# Refining a Nanobody Against an ASCH Domain, One Round at a Time

The target is an ASCH domain-containing protein from the archaeal candidate division MSBL1; the sequence used may be one domain of it. The binder is a nanobody, a single antibody domain that binds mainly through three loops, CDR1, CDR2 and CDR3. Every structure and every verdict below was computed; nothing was measured in an assay. Residues are numbered sequentially along each chain.

Target sequence: MDRLFVPLKTEPFQWFRSGKKKWELRGISSQFNRDTVVPSRSVELRKGYNGESIWGIVDCVETFGSLESVVDNLDFRAIIPPTETRGGFLSRAKELLSGYDEFIAFRVLIEDKEK

Starting nanobody: QVQLQESGGGLVQSGGSLRLSCAASRNISSFNATGWYRQAPGNQRELVASILPDGRTVYVDSVKGRFTISRDIAENTVYLQMNSLNPEDTAVYYCKGFSASGRSYDEYWGKGTQVTVSS

Here is the predicted structure of the unmutated complex.
Amino acid sequence: MDRLFVPLKTEPFQWFRSGKKKWELRGISSQFNRDTVVPSRSVELRKGYNGESIWGIVDCVETFGSLESVVDNLDFRAIIPPTETRGGFLSRAKELLSGYDEFIAFRVLIEDKEK
Amino acid sequence: QVQLQESGGGLVQSGGSLRLSCAASRNISSFNATGWYRQAPGNQRELVASILPDGRTVYVDSVKGRFTISRDIAENTVYLQMNSLNPEDTAVYYCKGFSASGRSYDEYWGKGTQVTVSS
Repeated sequence: MDRLFVPLKTEPFQWFRSGKKKWELRGISSQFNRDTVVPSRSVELRKGYNGESIWGIVDCVETFGSLESVVDNLDFRAIIPPTETRGGFLSRAKELLSGYDEFIAFRVLIEDKEK
Repeated sequence: QVQLQESGGGLVQSGGSLRLSCAASRNISSFNATGWYRQAPGNQRELVASILPDGRTVYVDSVKGRFTISRDIAENTVYLQMNSLNPEDTAVYYCKGFSASGRSYDEYWGKGTQVTVSS
């Protein structure tokens, strides 16, 4: 069965594991778009390309034409938990997603397992 | 060609329990996910619980500890045990099967079963 593969840096991975992060935000690309990111699809959240994984399911999907519209519609602390202000989130997100004009956000419900 | 048939809905008082069943016309372990969704009046359909091919389970926060999804592969049936029900759980509950390959996917929905929780 085909899954959505989501490689993550260490911090975002740990934020999903702890439950602080609910949403993954990506620039729209051949890997992440409305055809590949669909509700009910199983998701592998992997630390890097060779690390451990946690599994989940895509809960809901939203697309945006700007990072400003992301923060206007979603709780930015559920995307990048350390960010405390709208401006802090935008500054960090613009750096991370430099070069993208369109964005996709998807909420992941992670598997229910004990820590 | 895939059929999903829900049963077990009804009227129950707050604090009560219900068990929903979803019988599938084909092997349920062939789906990427099989699960339960619900839709209350005026709301969008939302995920409640899902079970992955290897048996891992996923729940929304509002039902954790109260609802349990399970399956019987031999009977091609998925269950939702709902305990400690409250009026906010009132909705039509739908069984869903999902499969995906590359850029194509198929969704299969049951007709739904009404769950009504009175105060």

## How the starting design sat

The modelled nanobody covered a patch built from target strands (Ser40 to Ser42, Trp55 to Ile57, Leu109 and Ile110) and neighbouring loops, including acidic Asp2, Asp35, Glu111 and Asp112.

CDR2 lay along one side. Binder Arg56 formed a salt bridge with target Glu111 and packed on Trp55, Thr57 paired backbone to backbone with Asp112, Val58 packed on Ile57 and Leu109, and Tyr59 rested on Asp112. CDR3 covered the other side: Lys96 hydrogen-bonded to Ser40, Phe98 packed on Val38, Ser40 and Arg41, Arg103 formed a salt bridge with Asp35, and Tyr105 packed on Val38. Asn32 in CDR1 and Gly102 in CDR3 both hydrogen-bonded to Asp2. From the framework, Tyr37 bonded to Ser40 and Leu47 packed on Leu109.

Each round below altered the parent, the best design so far.

## Round 1: leucine 52 to tryptophan, glycine 102 to aspartate

Together, these mutations were predicted to make binding much worse, so the parent stayed. Leu52, in CDR2, had lightly touched target Ser42, Trp55 and Gly56, while the backbone of Gly102 had bonded to Asp2. The model found no reliable placement for the double mutant. A bulky ring at 52 or a negative charge near acidic Asp2 could each be to blame; the pair cannot be separated.

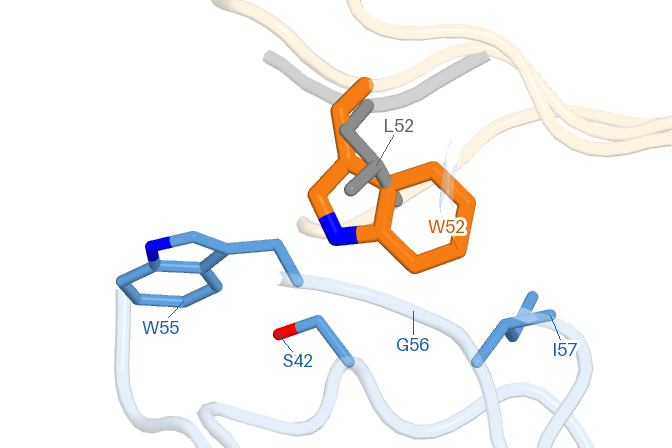
Leucine 52 to tryptophan, with the old side chain in gray, the new one in orange and target residues Ser42, Trp55, Gly56 and Ile57 in blue; the variant is laid onto the parent's pose. The close-ups each come from a single predicted structure, whose polar contacts are dashed; some don't hold up in repeat predictions, and the text doesn't count them.

## Round 2: tyrosine 59 to serine

This CDR2 mutation was predicted to improve binding, and it became part of the parent. Tyr59 had packed on target Asp112. Ser59 instead hydrogen-bonded to Asp112 through both its backbone and its side chain, while Thr57 gained a further bond and Lys64 a salt bridge to the same residue. A likely reason is that the smaller side chain let the binder's polar groups come closer to this acidic residue.

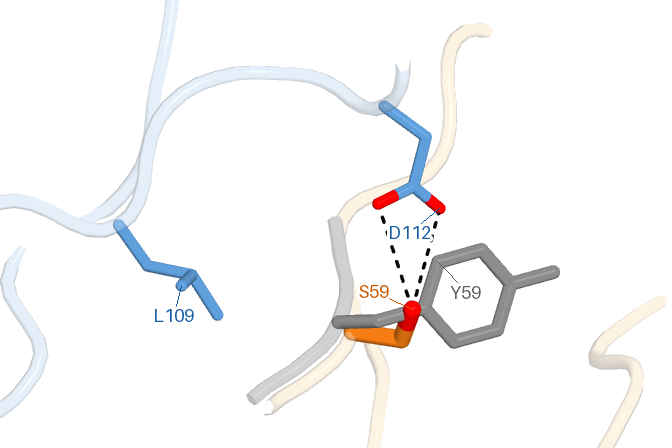
Tyrosine 59 to serine, beside target residues Leu109 and Asp112.

## Round 3: lysine 96 to serine

The modelled interface deteriorated badly, and the mutation was dropped. In the parent, the Lys96 side chain hydrogen-bonded to Ser40 and to the backbone of Pro39, and packed on Ser40. Ser96 held no lasting contact with the target. New contacts from Val58 to Gly56 and from Tyr105 to the backbone of Pro39 did not make up for this. Serine is probably too short to reach where lysine did.

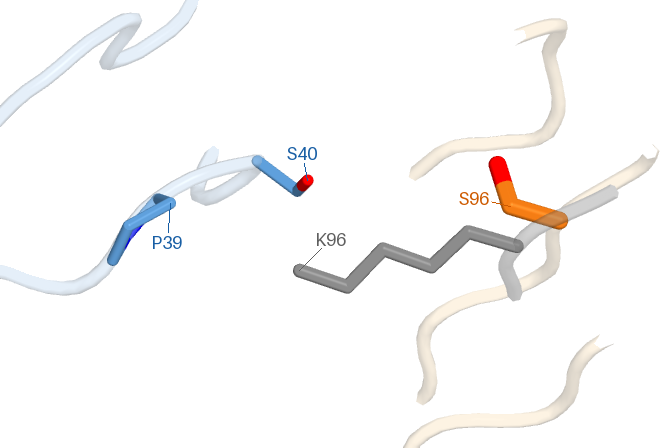
Lysine 96 to serine, beside target residues Pro39 and Ser40.

## Round 4: tyrosine 105 to valine

The variant was expected to be a weaker binder, so tyrosine was kept. Both side chains packed on target Val38, and Val58 even gained a contact with Gly56. The contact list therefore explains little, though valine's smaller, non-aromatic side chain may have covered the surface less well.

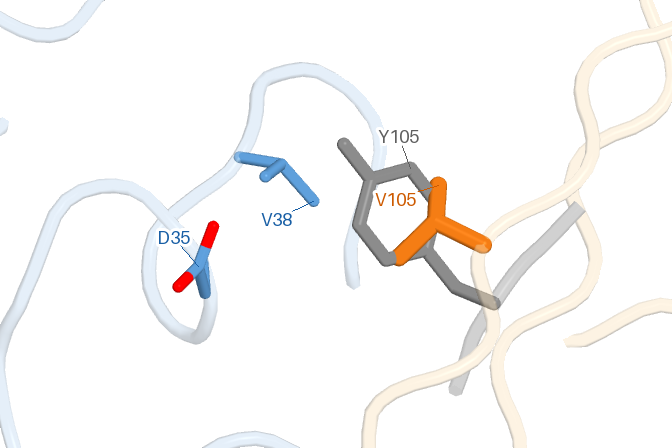
Tyrosine 105 to valine, beside target residues Asp35 and Val38.

## Round 5: asparagine 32 to leucine, serine 59 to tyrosine

By the model, this pair was less likely to bind than the parent, which was retained. Asn32 had only grazed Asp2 and Ser42; Leu32 packed on Pro39. Restoring Tyr59 gave up the serine's hydrogen bonds to Asp112 for a slight touch on Arg107. The whole binder also shifted its pose, so the drop cannot be assigned to either mutation, although the return of tyrosine at 59 agrees with round 2.

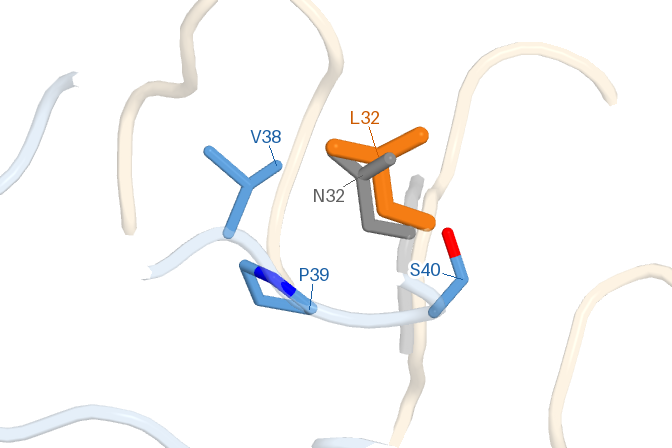
Asparagine 32 to leucine, beside target residues Val38, Pro39 and Ser40, with the old binder laid onto the new pose.

## Round 6: serine 50 to aspartate

This single CDR2 mutation was expected to hurt binding severely, and it was not carried forward. Ser50 had made only slight contact with Ile57, yet with Asp50 the model no longer settled on a dependable pose. A negative charge beside a greasy isoleucine is a plausible cause.

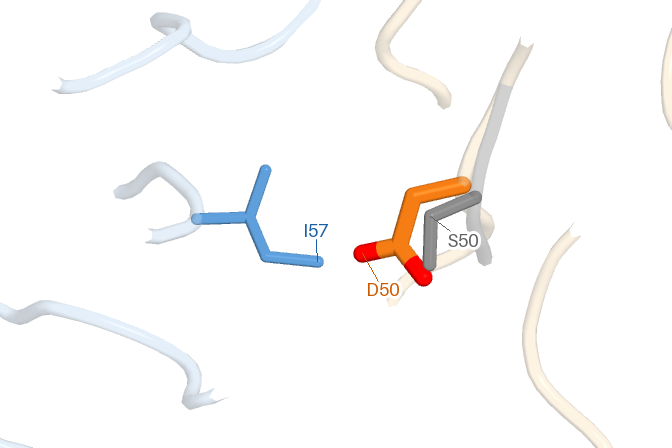
Serine 50 to aspartate, beside target residue Ile57, with the variant laid onto the parent's pose.

## Round 7: tyrosine 105 to phenylalanine

Predicted binding was essentially unchanged, and the parent kept its tyrosine. Phe105 still packed on Val38 and also reached Arg41. Set beside the valine result, this suggests that the aromatic ring mattered more here than the hydroxyl group.

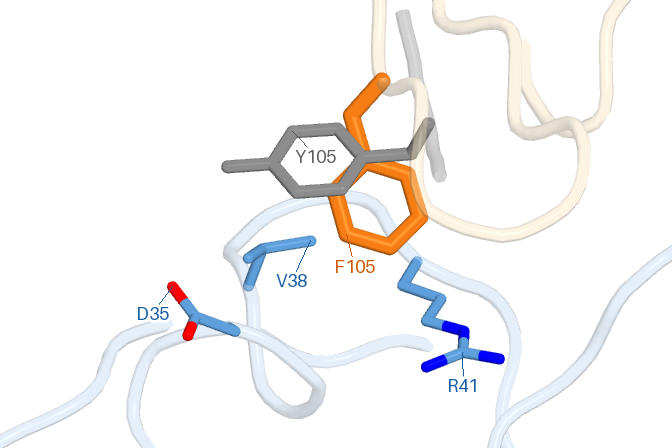
Tyrosine 105 to phenylalanine, beside target residues Asp35, Val38 and Arg41.

## Round 8: leucine 52 to glycine

The mutation was predicted to weaken binding, so leucine remained. Leu52 had lightly touched Ser42, Trp55, Gly56 and Ile57; Gly52 made no lasting contact. Asn32 gained a backbone hydrogen bond to Ser42, without rescuing the prediction. The simplest inference is that removing the side chain gave up useful greasy surface.

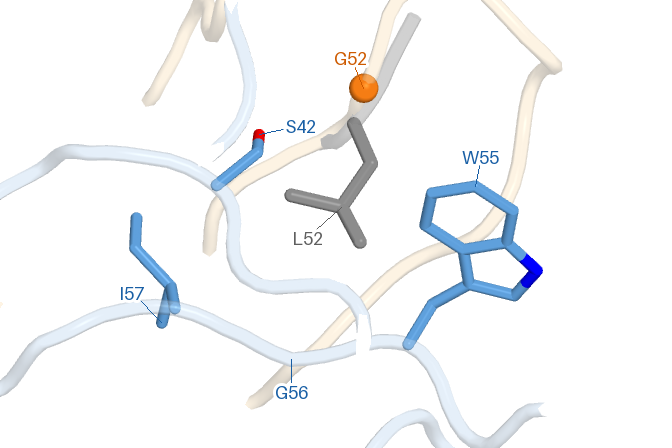
Leucine 52 to glycine, beside target residues Ser42, Trp55, Gly56 and Ile57.

## Round 9: lysine 96 to tryptophan

The variant was predicted to bind far worse, and lysine stayed. Lys96 had been bonding to Ser40 and the backbone of Pro39; with Trp96, no trustworthy pose emerged. Tryptophan is large but lacks lysine's positive charge, so size alone seems not to replace what lysine supplied.

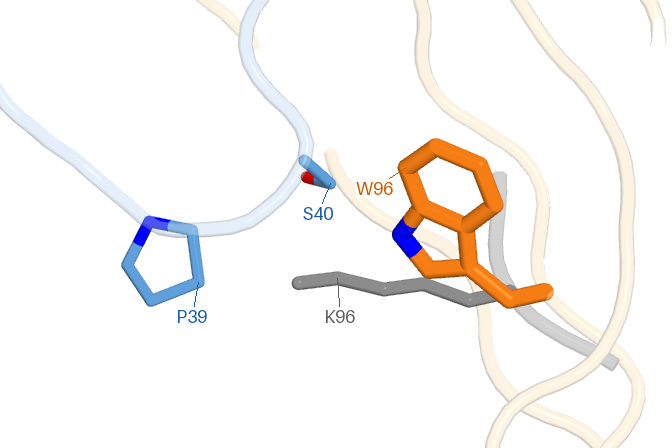
Lysine 96 to tryptophan, beside target residues Pro39 and Ser40.

## Round 10: serine 59 to glycine

The model called this about even with the parent, which was left as it was. Gly59 lost the hydrogen bonds to Asp112 and only brushed Pro39 and Ser40, in a shifted pose. Serine's bonds therefore may not be essential. Small size is what serine and glycine share, in contrast to the original tyrosine.

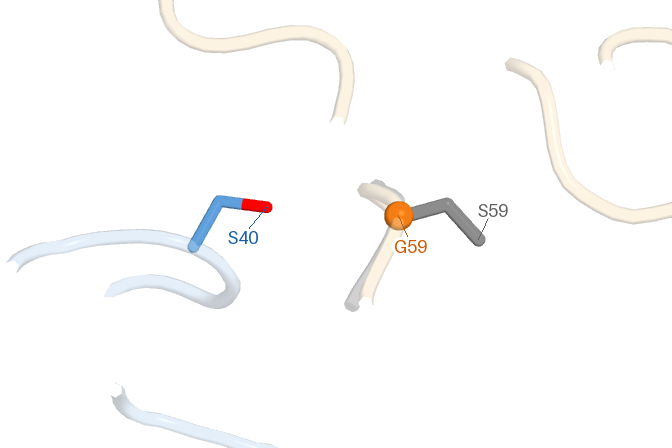
Serine 59 to glycine, beside target residue Ser40, with the old binder laid onto the new pose.

## Round 11: phenylalanine 98 to leucine

The modelled interface improved, and Leu98 joined Ser59 in the parent. Phe98 had packed on Val38, Ser40 and Arg41; Leu98 kept Val38 and Arg41. Meanwhile, Asn32 packed on Arg41 and bonded to Ser42. Leucine may have preserved the greasy contact while taking up less room than the aromatic ring.

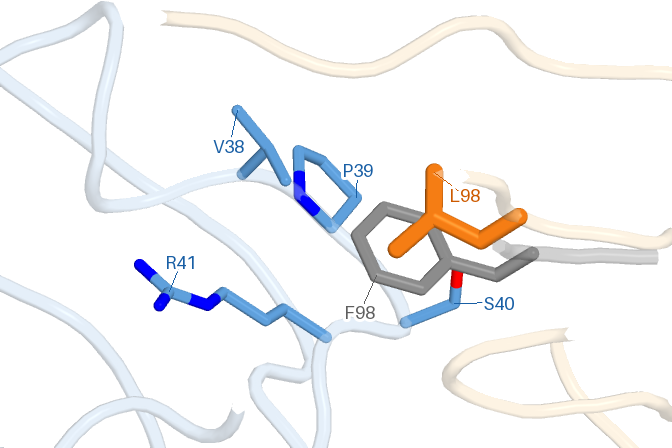
Phenylalanine 98 to leucine, beside target residues Val38, Pro39, Ser40 and Arg41.

## Round 12: asparagine 32 to alanine, alanine 100 to proline

This pair was expected to give a stronger binder, and both mutations entered the parent. Asn32 lost its hydrogen bonds to Asp2 and Ser42, while Ala32 still packed on Asp2. Position 100 touched nothing before or after. Elsewhere, Ala33 packed on Ser40, Val58 on Glu111, and Ser104 bonded to the backbone of Asp35, though Leu52 lost its packing on Trp55. The contacts do not show which mutation helped.

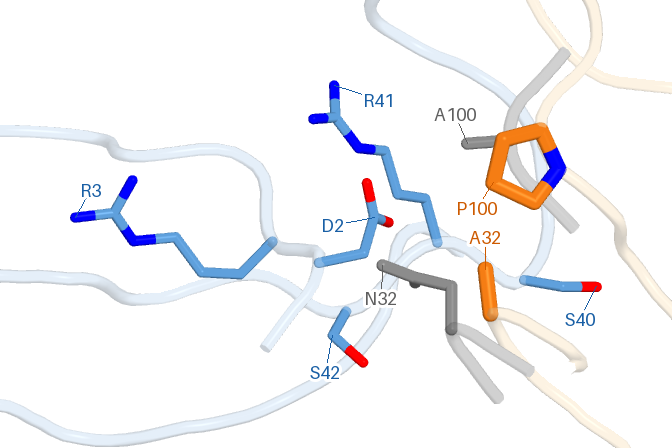
Asparagine 32 to alanine and alanine 100 to proline, beside target residues Asp2, Arg3, Ser40, Arg41 and Ser42.

## Round 13: proline 53 to serine

Predicted binding fell sharply, so proline was retained. Pro53, in CDR2, had only skimmed Met1 and Ser42, and Ser53 made no steady contact. Farther off, Leu47 lost its packing on Ile57, and Lys96 its bond to the backbone of Pro39. Those losses fit a poorer interface, but the contacts do not explain why so small a change would cause them.

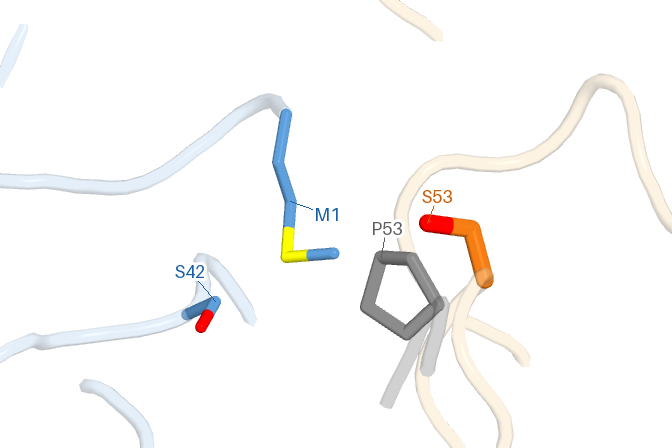
Proline 53 to serine, beside target residues Met1 and Ser42.

## Round 14: serine 50 to asparagine, leucine 98 to phenylalanine

Together these were predicted to be strongly harmful, and neither was adopted. Ser50 had barely met Ile57, while Leu98 had packed on Val38, Ser40 and Arg41. The model could not place the variant with confidence. Asparagine is bulkier than serine, and phenylalanine had already been less favored than leucine at 98, but the shares of blame remain unknown.

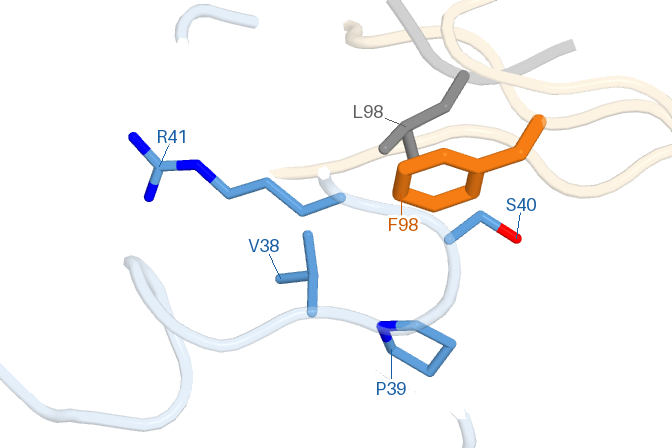
Leucine 98 to phenylalanine, beside target residues Val38, Pro39, Ser40 and Arg41.

## Round 15: arginine 56 to glycine

This mutation was expected neither to help nor to hurt, and the parent kept arginine. Arg56 had formed a salt bridge with Glu111 and packed on Trp55; Gly56 scarcely met Glu111. Pro53 gained packing on Ser42, which may have offset part of the loss. A salt bridge that looks important in a structure need not weigh heavily in the prediction.

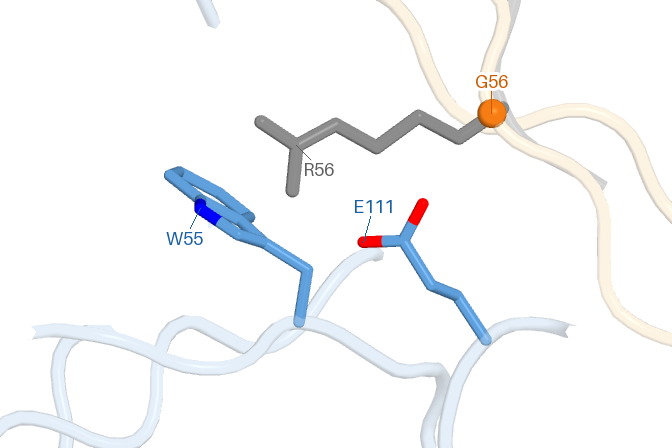
Arginine 56 to glycine, beside target residues Trp55 and Glu111.

## Round 16: leucine 52 to histidine, leucine 98 to phenylalanine

The double mutant was much less likely to bind, by the model, and the parent stood. Leu52 had packed on Ser42 and Ile57, and Leu98 on Val38, Ser40 and Arg41. No firm pose was found for the variant. Histidine is more polar than leucine and may suit Ile57 poorly, but its effect was not isolated.

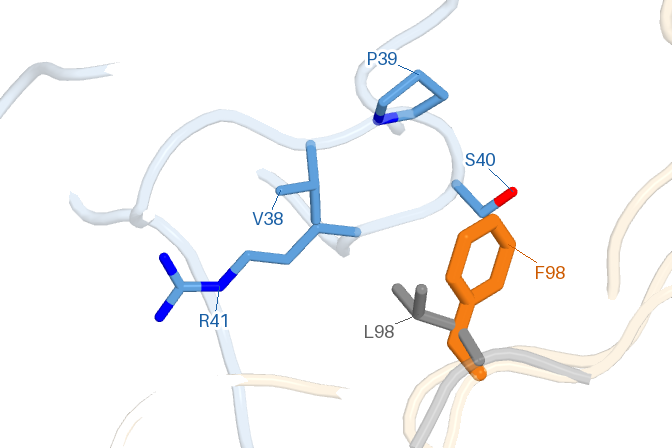
Leucine 98 to phenylalanine, beside target residues Val38, Pro39, Ser40 and Arg41, with the variant laid onto the parent's pose.

## Round 17: threonine 57 to histidine, lysine 96 to glutamate

This pair was predicted to bind far worse, and both mutations were rejected. Thr57 had bonded to Asp112 through backbone and side chain, and Lys96 to Ser40 and the backbone of Pro39. The model gave no dependable pose. Glutamate reverses lysine's charge, a plausible fault, though histidine at 57 could also have contributed.

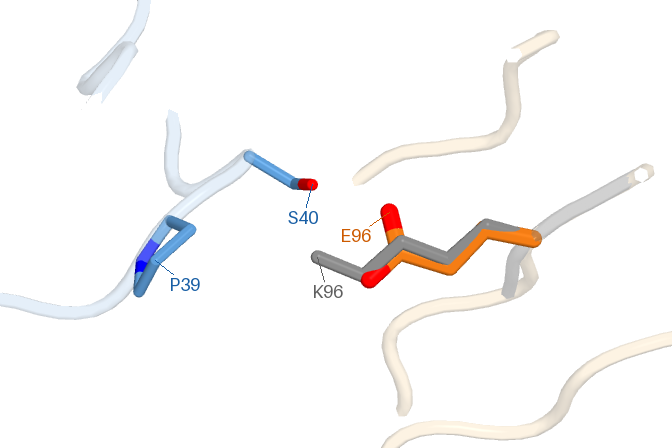
Lysine 96 to glutamate, beside target residues Pro39 and Ser40, with the variant laid onto the parent's pose.

## The final design

The best design was the parent from round 12, carrying Ser59, Leu98, Ala32 and Pro100. It was predicted to bind far better than the starting nanobody, with a confidently modelled interface.

Final nanobody: QVQLQESGGGLVQSGGSLRLSCAASRNISSFAATGWYRQAPGNQRELVASILPDGRTVSVDSVKGRFTISRDIAENTVYLQMNSLNPEDTAVYYCKGLSPSGRSYDEYWGKGTQVTVSS

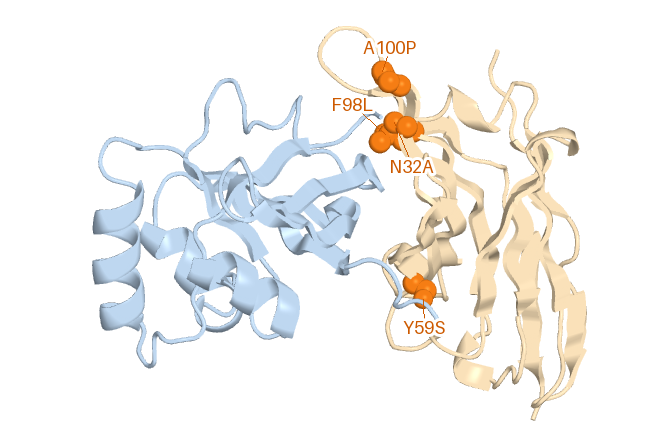
The whole final complex, with the target in pale blue, the binder in pale orange and the side chains that differ from the start as orange spheres.

## What this target wants from a binder

The predictions most clearly favor lysine at binder position 96, where a long, positively charged side chain bonds to target Ser40 and the backbone of Pro39. Serine and tryptophan each failed there alone, and glutamate failed alongside another mutation.

Near Val38 and Arg41, they favor leucine over phenylalanine at 98 and an aromatic residue at 105. Phenylalanine matched tyrosine at 105, but was tested before the final design's Tyr105 bonds to Asp2 and Arg41 appeared.

In CDR2, a small residue is favored at 59, beside Asp112, and leucine at 52, near Ser42 and Ile57. At 50, the small serine is best kept: aspartate was harmful alone, and asparagine only in combination. Proline 53 also merits keeping, though its contacts do not say why. Thr57 bonds to Asp112, but its replacement was never tested alone. Arg56 looks more open to change, despite its salt bridge with Glu111.

Alanine 32 and proline 100 are favored as a pair, with their separate contributions unresolved. Added negative charge deserves caution: it was harmful at 50, and accompanied failures at 96 and 102.